# Reshaping a nanobody against an XRE-family regulator

The surface under this nanobody was a patch of helices and short connecting loops, with hydrophobic side chains, several glutamates and some exposed backbone. It belonged to our target, a Sphaerotilaceae transcriptional regulator with an XRE-family helix-turn-helix domain.

Target sequence: MTTRPQTPLKRGRPPGSTSFDPATAAAFGRVVRQARLEAGISQESLAYMAGVERSYFGRVERGQNQPTLYVILKVAAALGYEAGALVTLVEQAMVEDATSAE

Starting nanobody: EVQLVESGGGLVQPGGSLTLSCAASGFTISSYVMAWYRQAPGKKRELVAGIMLNGMTDYADSVKGRFTISRDNAKNSVYLQMNSLRAEDTAVYYCAARARITVEDLVPKLYWGQGTLVTVSS

Every structure and every verdict on binding came from a prediction of the interface, not a measurement. Residues were numbered sequentially along each chain, without an antibody scheme.

At the outset, the binder's CDR2 lay over target I41, S45, Y48 and M49. Its CDR3 reached target E38 and A39 and ran along the stretch from L79 to L89. A script chose replacements in the binder, and each mutant was built from and compared with the best design so far, the incumbent.

## T57->I, R98->H and V103->H

The first mutant combined T57->I in CDR2 with R98->H and V103->H in CDR3, and was less likely to bind, by the model. Binder R98 had formed a salt bridge with target E38, rested on A39, and hydrogen-bonded to Y81 and the backbone of A35 and L79. Binder V103 had sat against target G84 and A85, while T57 had no lasting partner.

Histidine, shorter and mostly neutral, seemed a poor stand-in for arginine. But the mutant could not be placed reliably, and no single replacement could be blamed.

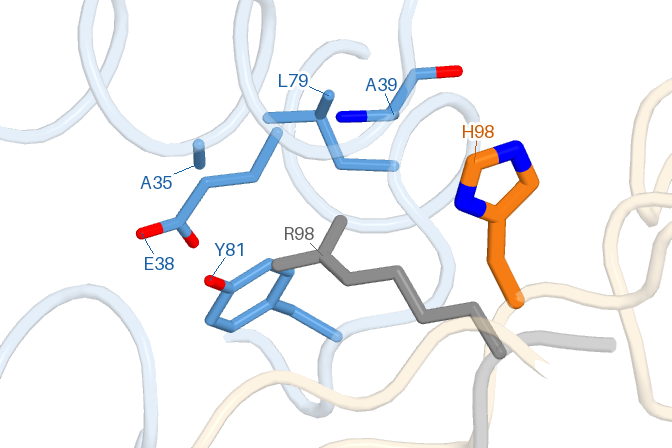
R98->H, with the old side chain in gray, the new one in orange, and target A35, E38, A39, L79 and Y81 in blue. These views use one predicted model apiece and draw its polar contacts as dashes; only those that persist from model to model count as bonds in the text.

## L106->N

L106->N, alone in CDR3, was predicted to impair binding. The leucine had lain against A85, T88 and L89 on a target helix, and with asparagine no dependable binding position emerged. The likely reason was that a small polar amide could not cover this largely nonpolar patch.

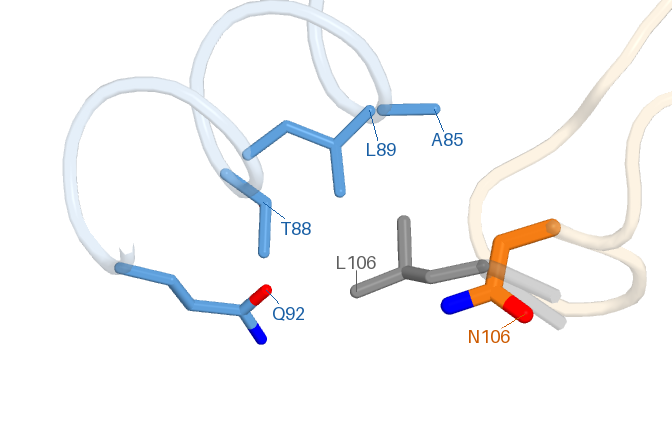
L106->N beside target A85, T88, L89 and Q92.

## V103->P

By the model, V103->P made the nanobody less likely to bind. Besides touching target G84 and A85, this valine had hydrogen-bonded through its backbone to target E82. Proline, with no amide hydrogen and a restrictive ring, may have broken that bond or bent the loop, though the mutant's placement was too uncertain to tell.

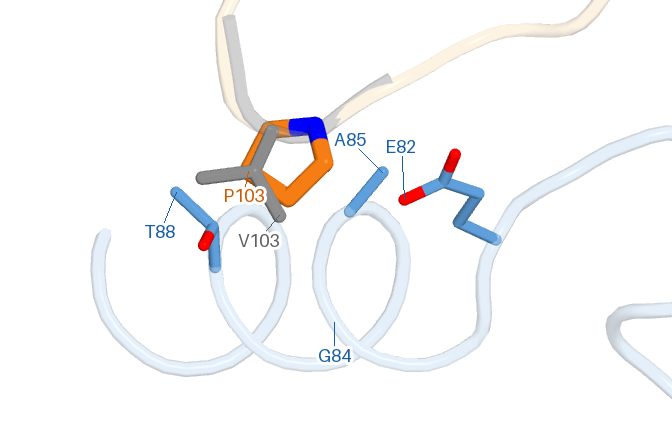
V103->P with target E82, G84, A85 and T88.

## T57->S, R98->G and I101->P

Together, T57->S, R98->G and I101->P were predicted to impair binding. Binder I101 had paired its backbone with that of target G80 and E82 and leaned on Y81. Proline could have disrupted this pairing, while glycine removed the arginine side chain altogether. Binder position 57 had no regular contact to lose. No convincing complex emerged, and the causes remained entangled.

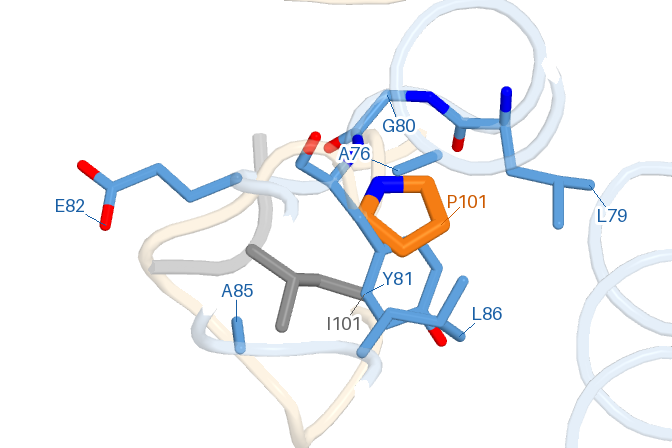
I101->P, laid onto the earlier design's pose, among target residues including G80, Y81 and E82.

## L53->S, A99->Q and R100->S

A mutant carrying L53->S in CDR2 and A99->Q and R100->S in CDR3 came out of the model as less likely to bind. Binder L53 had rested on target G80. Binder A99 and R100 had only grazed the same target loop. Losing a hydrophobic contact or a positive charge near target E82 might have mattered, but there was no trustworthy pose to check. The starting design remained the incumbent.

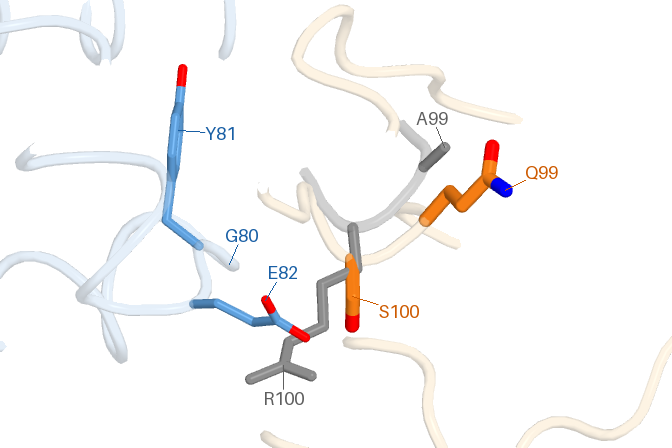
R100->S and A99->Q near target G80, Y81 and E82.

## I101->V

I101->V was predicted to improve binding, and this mutant became the incumbent. Valine kept the backbone hydrogen bonds to target G80 and E82 and still leaned on Y81. A branched hydrophobic side chain one carbon smaller apparently sufficed, but the unchanged contacts did not explain the gain.

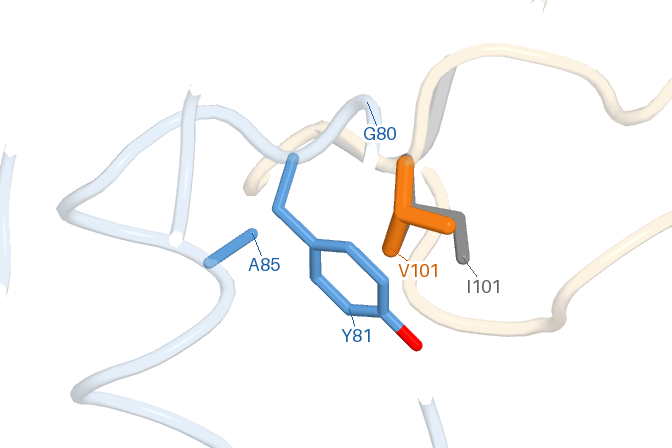
I101->V against target G80, Y81 and A85.

## P108->N

Further along CDR3, P108->N left predicted binding about the same. Proline had only brushed target E38 and Y81, whereas asparagine hydrogen-bonded to E38. Perhaps that bond merely repaid the cost of taking polar groups away from water. The incumbent kept its proline.

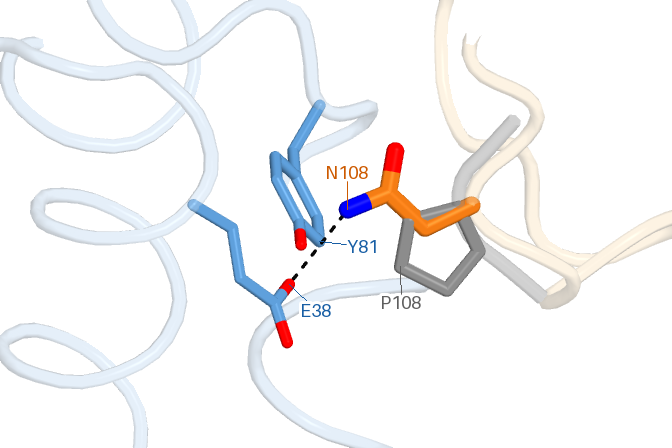
P108->N next to target E38 and Y81.

## M56->I

With M56->I in CDR2, the nanobody was about as likely to bind as before, by the model. Methionine had lain across target Y48 and M49, while the shorter isoleucine made no consistent contact. That packing thus seemed dispensable in this setting, and the replacement was not kept.

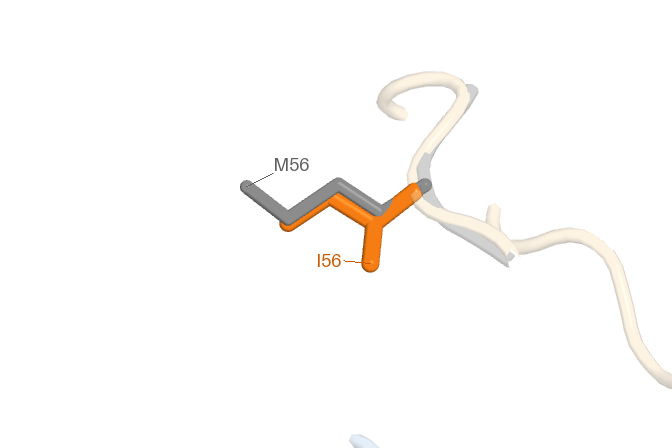
M56->I, with the old binder laid onto the new pose and no target residue close enough to draw.

## N54->M

N54->M made no clear difference to predicted binding. The asparagine, in CDR2, had skimmed target M49, and methionine skimmed target A77 instead. Neither settled onto the surface, so the added hydrophobic bulk probably found little to bury. The incumbent stood.

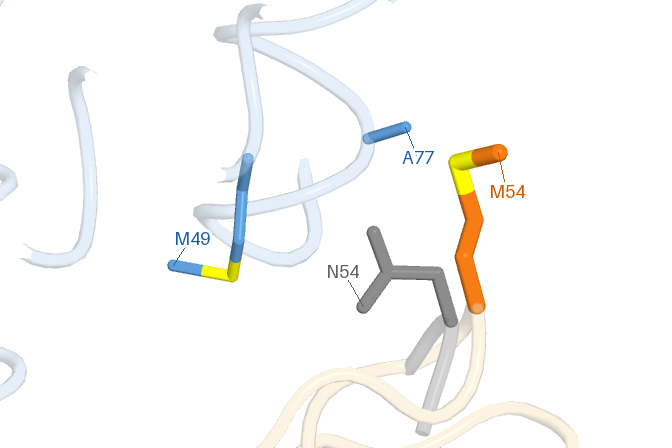
N54->M with target M49 and A77.

## V33->I

In CDR1, V33->I made binding more likely, by the model. Valine had scarcely reached target L79 and G80, but isoleucine, one carbon larger, settled against L79. Elsewhere, binder M56 gained contact with target S45. Filling a small hydrophobic gap was a plausible explanation, and I33 joined V101 in the incumbent.

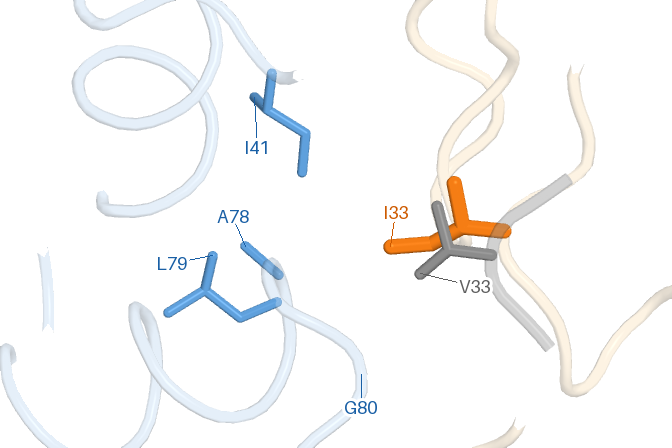
V33->I facing target I41, A78, L79 and G80.

## L53->N, R98->K and V101->G

The combination of L53->N, R98->K and V101->G was predicted to impair binding and was dropped. Binder position 53 only grazed target A77, before and after. Lysine preserved the salt bridge to target E38 and the contact with A39, but lost arginine's packing against E38 and its hydrogen bond to that residue's backbone.

Glycine kept the backbone pairing but no longer covered target Y81, and binder P108 shifted its contact from target E38 to Y81. Charge and backbone bonds had thus survived, suggesting that side-chain fit also counted, although no replacement was isolated.

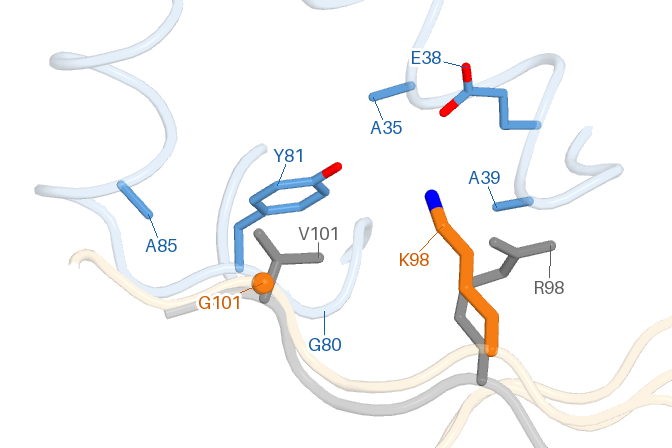
V101->G and R98->K with target A35, E38, A39, G80, Y81 and A85.

## S31->T

Predicted binding was essentially unchanged by S31->T. Neither serine nor threonine at this CDR1 position stayed in touch with the target, so the extra methyl group presumably had nothing to act on. Serine stayed.

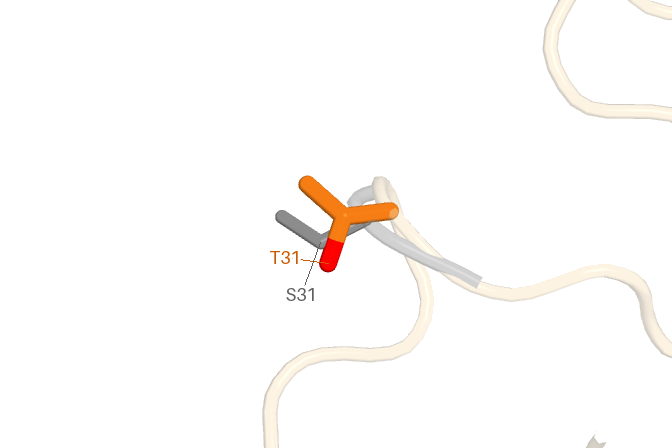
S31->T, with no target residue near enough to be shown.

## I33->Y, D58->E and R100->H

I33->Y, D58->E and R100->H, one in each CDR, gave a mutant that the model found less likely to bind. Tyrosine met target I41 where isoleucine had met L79. Binder D58 had hydrogen-bonded to target S42 and S45, and the longer glutamate lost those bonds, lying against S45 and M49. Histidine extended arginine's contact with target E82 to G80 and Y81 and bonded to the backbone there.

Elsewhere, binder Y37 gained a hydrogen bond to the backbone of target A39, while binder M52, M56 and R98 lost contacts. An acid beside a methionine may have been costly, but too much had moved to be sure. The incumbent held.

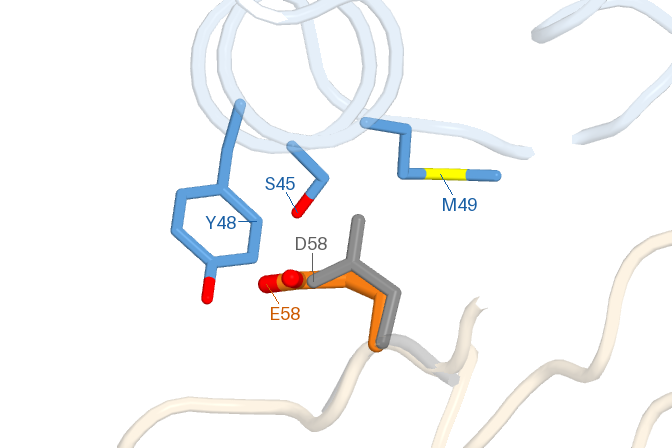
D58->E, with the old binder laid onto the new pose, beside target S45, Y48 and M49.

## L53->P, M56->I and D58->Y

L53->P, M56->I and D58->Y, all in CDR2, were jointly predicted to improve binding, and all were carried forward. Tyrosine gave up aspartate's hydrogen bonds to target S42 and S45 and lay on I41 and M49. Isoleucine this time reached target Y48 and M49, and proline had no steady partner. Binder M52 moved from target I41 to A78, and binder R98 lost some of its contact with target E38.

An aromatic ring on a hydrophobic patch was an appealing explanation, particularly as M56->I alone had been neutral. Still, proline might have helped by shaping the loop, so the credit belonged to the set.

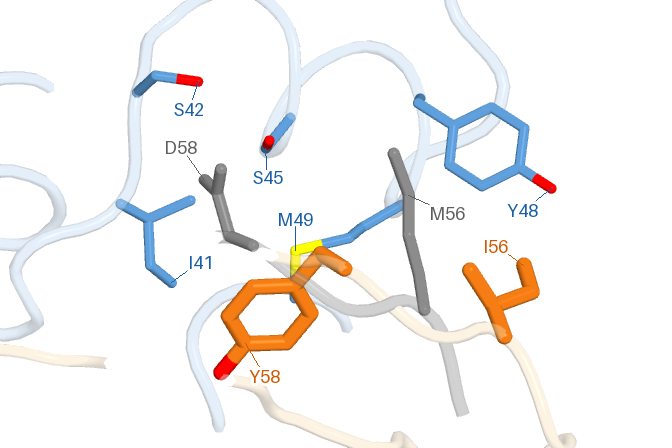
D58->Y and M56->I over target I41, S42, S45, Y48 and M49.

## I33->L and I56->M

Pairing I33->L with I56->M made binding less likely, by the model, and neither was kept. Binder I33 by now only brushed target A77 through G80, and leucine brushed M49 and A78. Methionine covered target Y48 and M49 just as isoleucine had. Farther away, binder R98 traded its salt bridge with target E38 for a hydrogen bond to the L79 backbone. The local contacts explained little, though a shift in seating was possible.

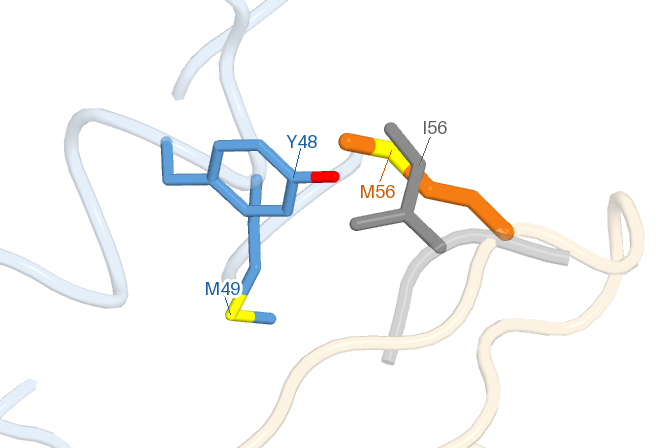
I56->M against target Y48 and M49.

## I29->V and R100->K

I29->V with R100->K was predicted to improve binding, giving a new incumbent. Binder position 29, in CDR1, had no regular target contact in either form. Lysine retained arginine's positive charge and contact with target E82, and added contact with Y81. That closer fit may have helped, but an indirect effect of the valine could not be excluded.

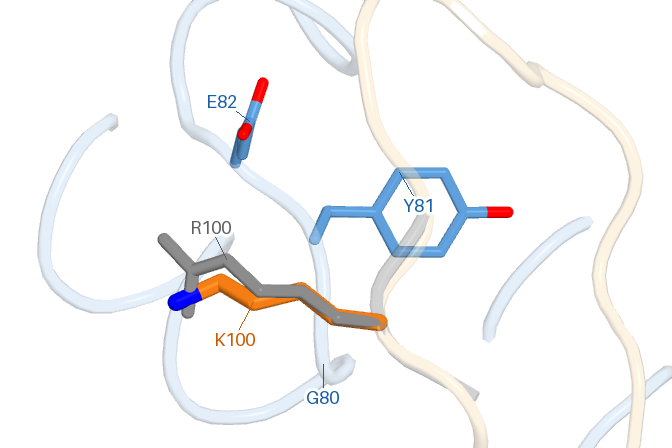
R100->K alongside target G80, Y81 and E82.

## The resulting design

That mutant was the best overall and, by the model, far more likely to bind than the starting nanobody, with a confidently predicted interface. It carried I29->V, V33->I, L53->P, M56->I, D58->Y, R100->K and I101->V.

Final sequence: EVQLVESGGGLVQPGGSLTLSCAASGFTVSSYIMAWYRQAPGKKRELVAGIMPNGITYYADSVKGRFTISRDNAKNSVYLQMNSLRAEDTAVYYCAARAKVTVEDLVPKLYWGQGTLVTVSS

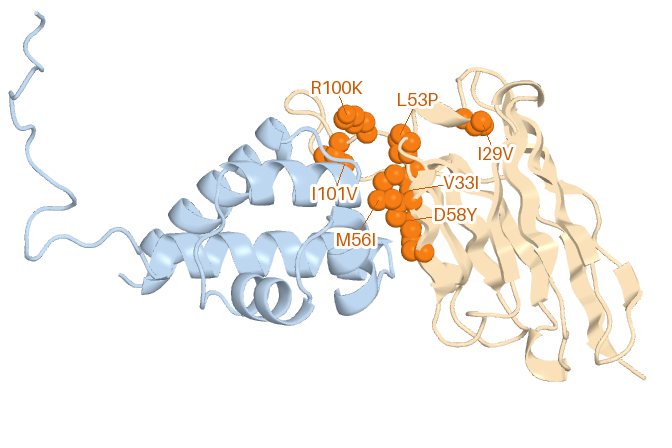
The whole final complex, with the target in pale blue, the binder in pale orange, and side chains that differ from the start as orange spheres.

## What this target wanted from a binder

The predictions favored a CDR3 whose backbone bonded to target G80 and E82, with hydrophobic side chains along the way: binder V101 on target Y81, V103 on target G84 and A85, and L106 on target A85, T88 and L89. Valine outdid isoleucine at binder position 101, and lysine at 100 belonged to a favored pair. Every mutant that replaced binder R98 fared worse, although each carried other changes, and its final contact was only with target A39.

Around target I41, Y48, M49 and A78, the predictions favored hydrophobic and aromatic cover from binder M52, I56 and Y58. Isoleucine was preferred to valine at binder position 33. The framework contributed too, with L47 against target G40 and I41, and Y37 bonded to the backbone of target A39.

The clearest things to avoid in the binder were proline at 103 and a polar residue like asparagine at 106. Glycine or proline at 101, and tyrosine or leucine at 33, were disfavored too, but were seen only in combinations. Binder D61 and E104 ended up near the like charges of target E44 and E82, respectively, and whether relieving that would improve predicted binding went untested.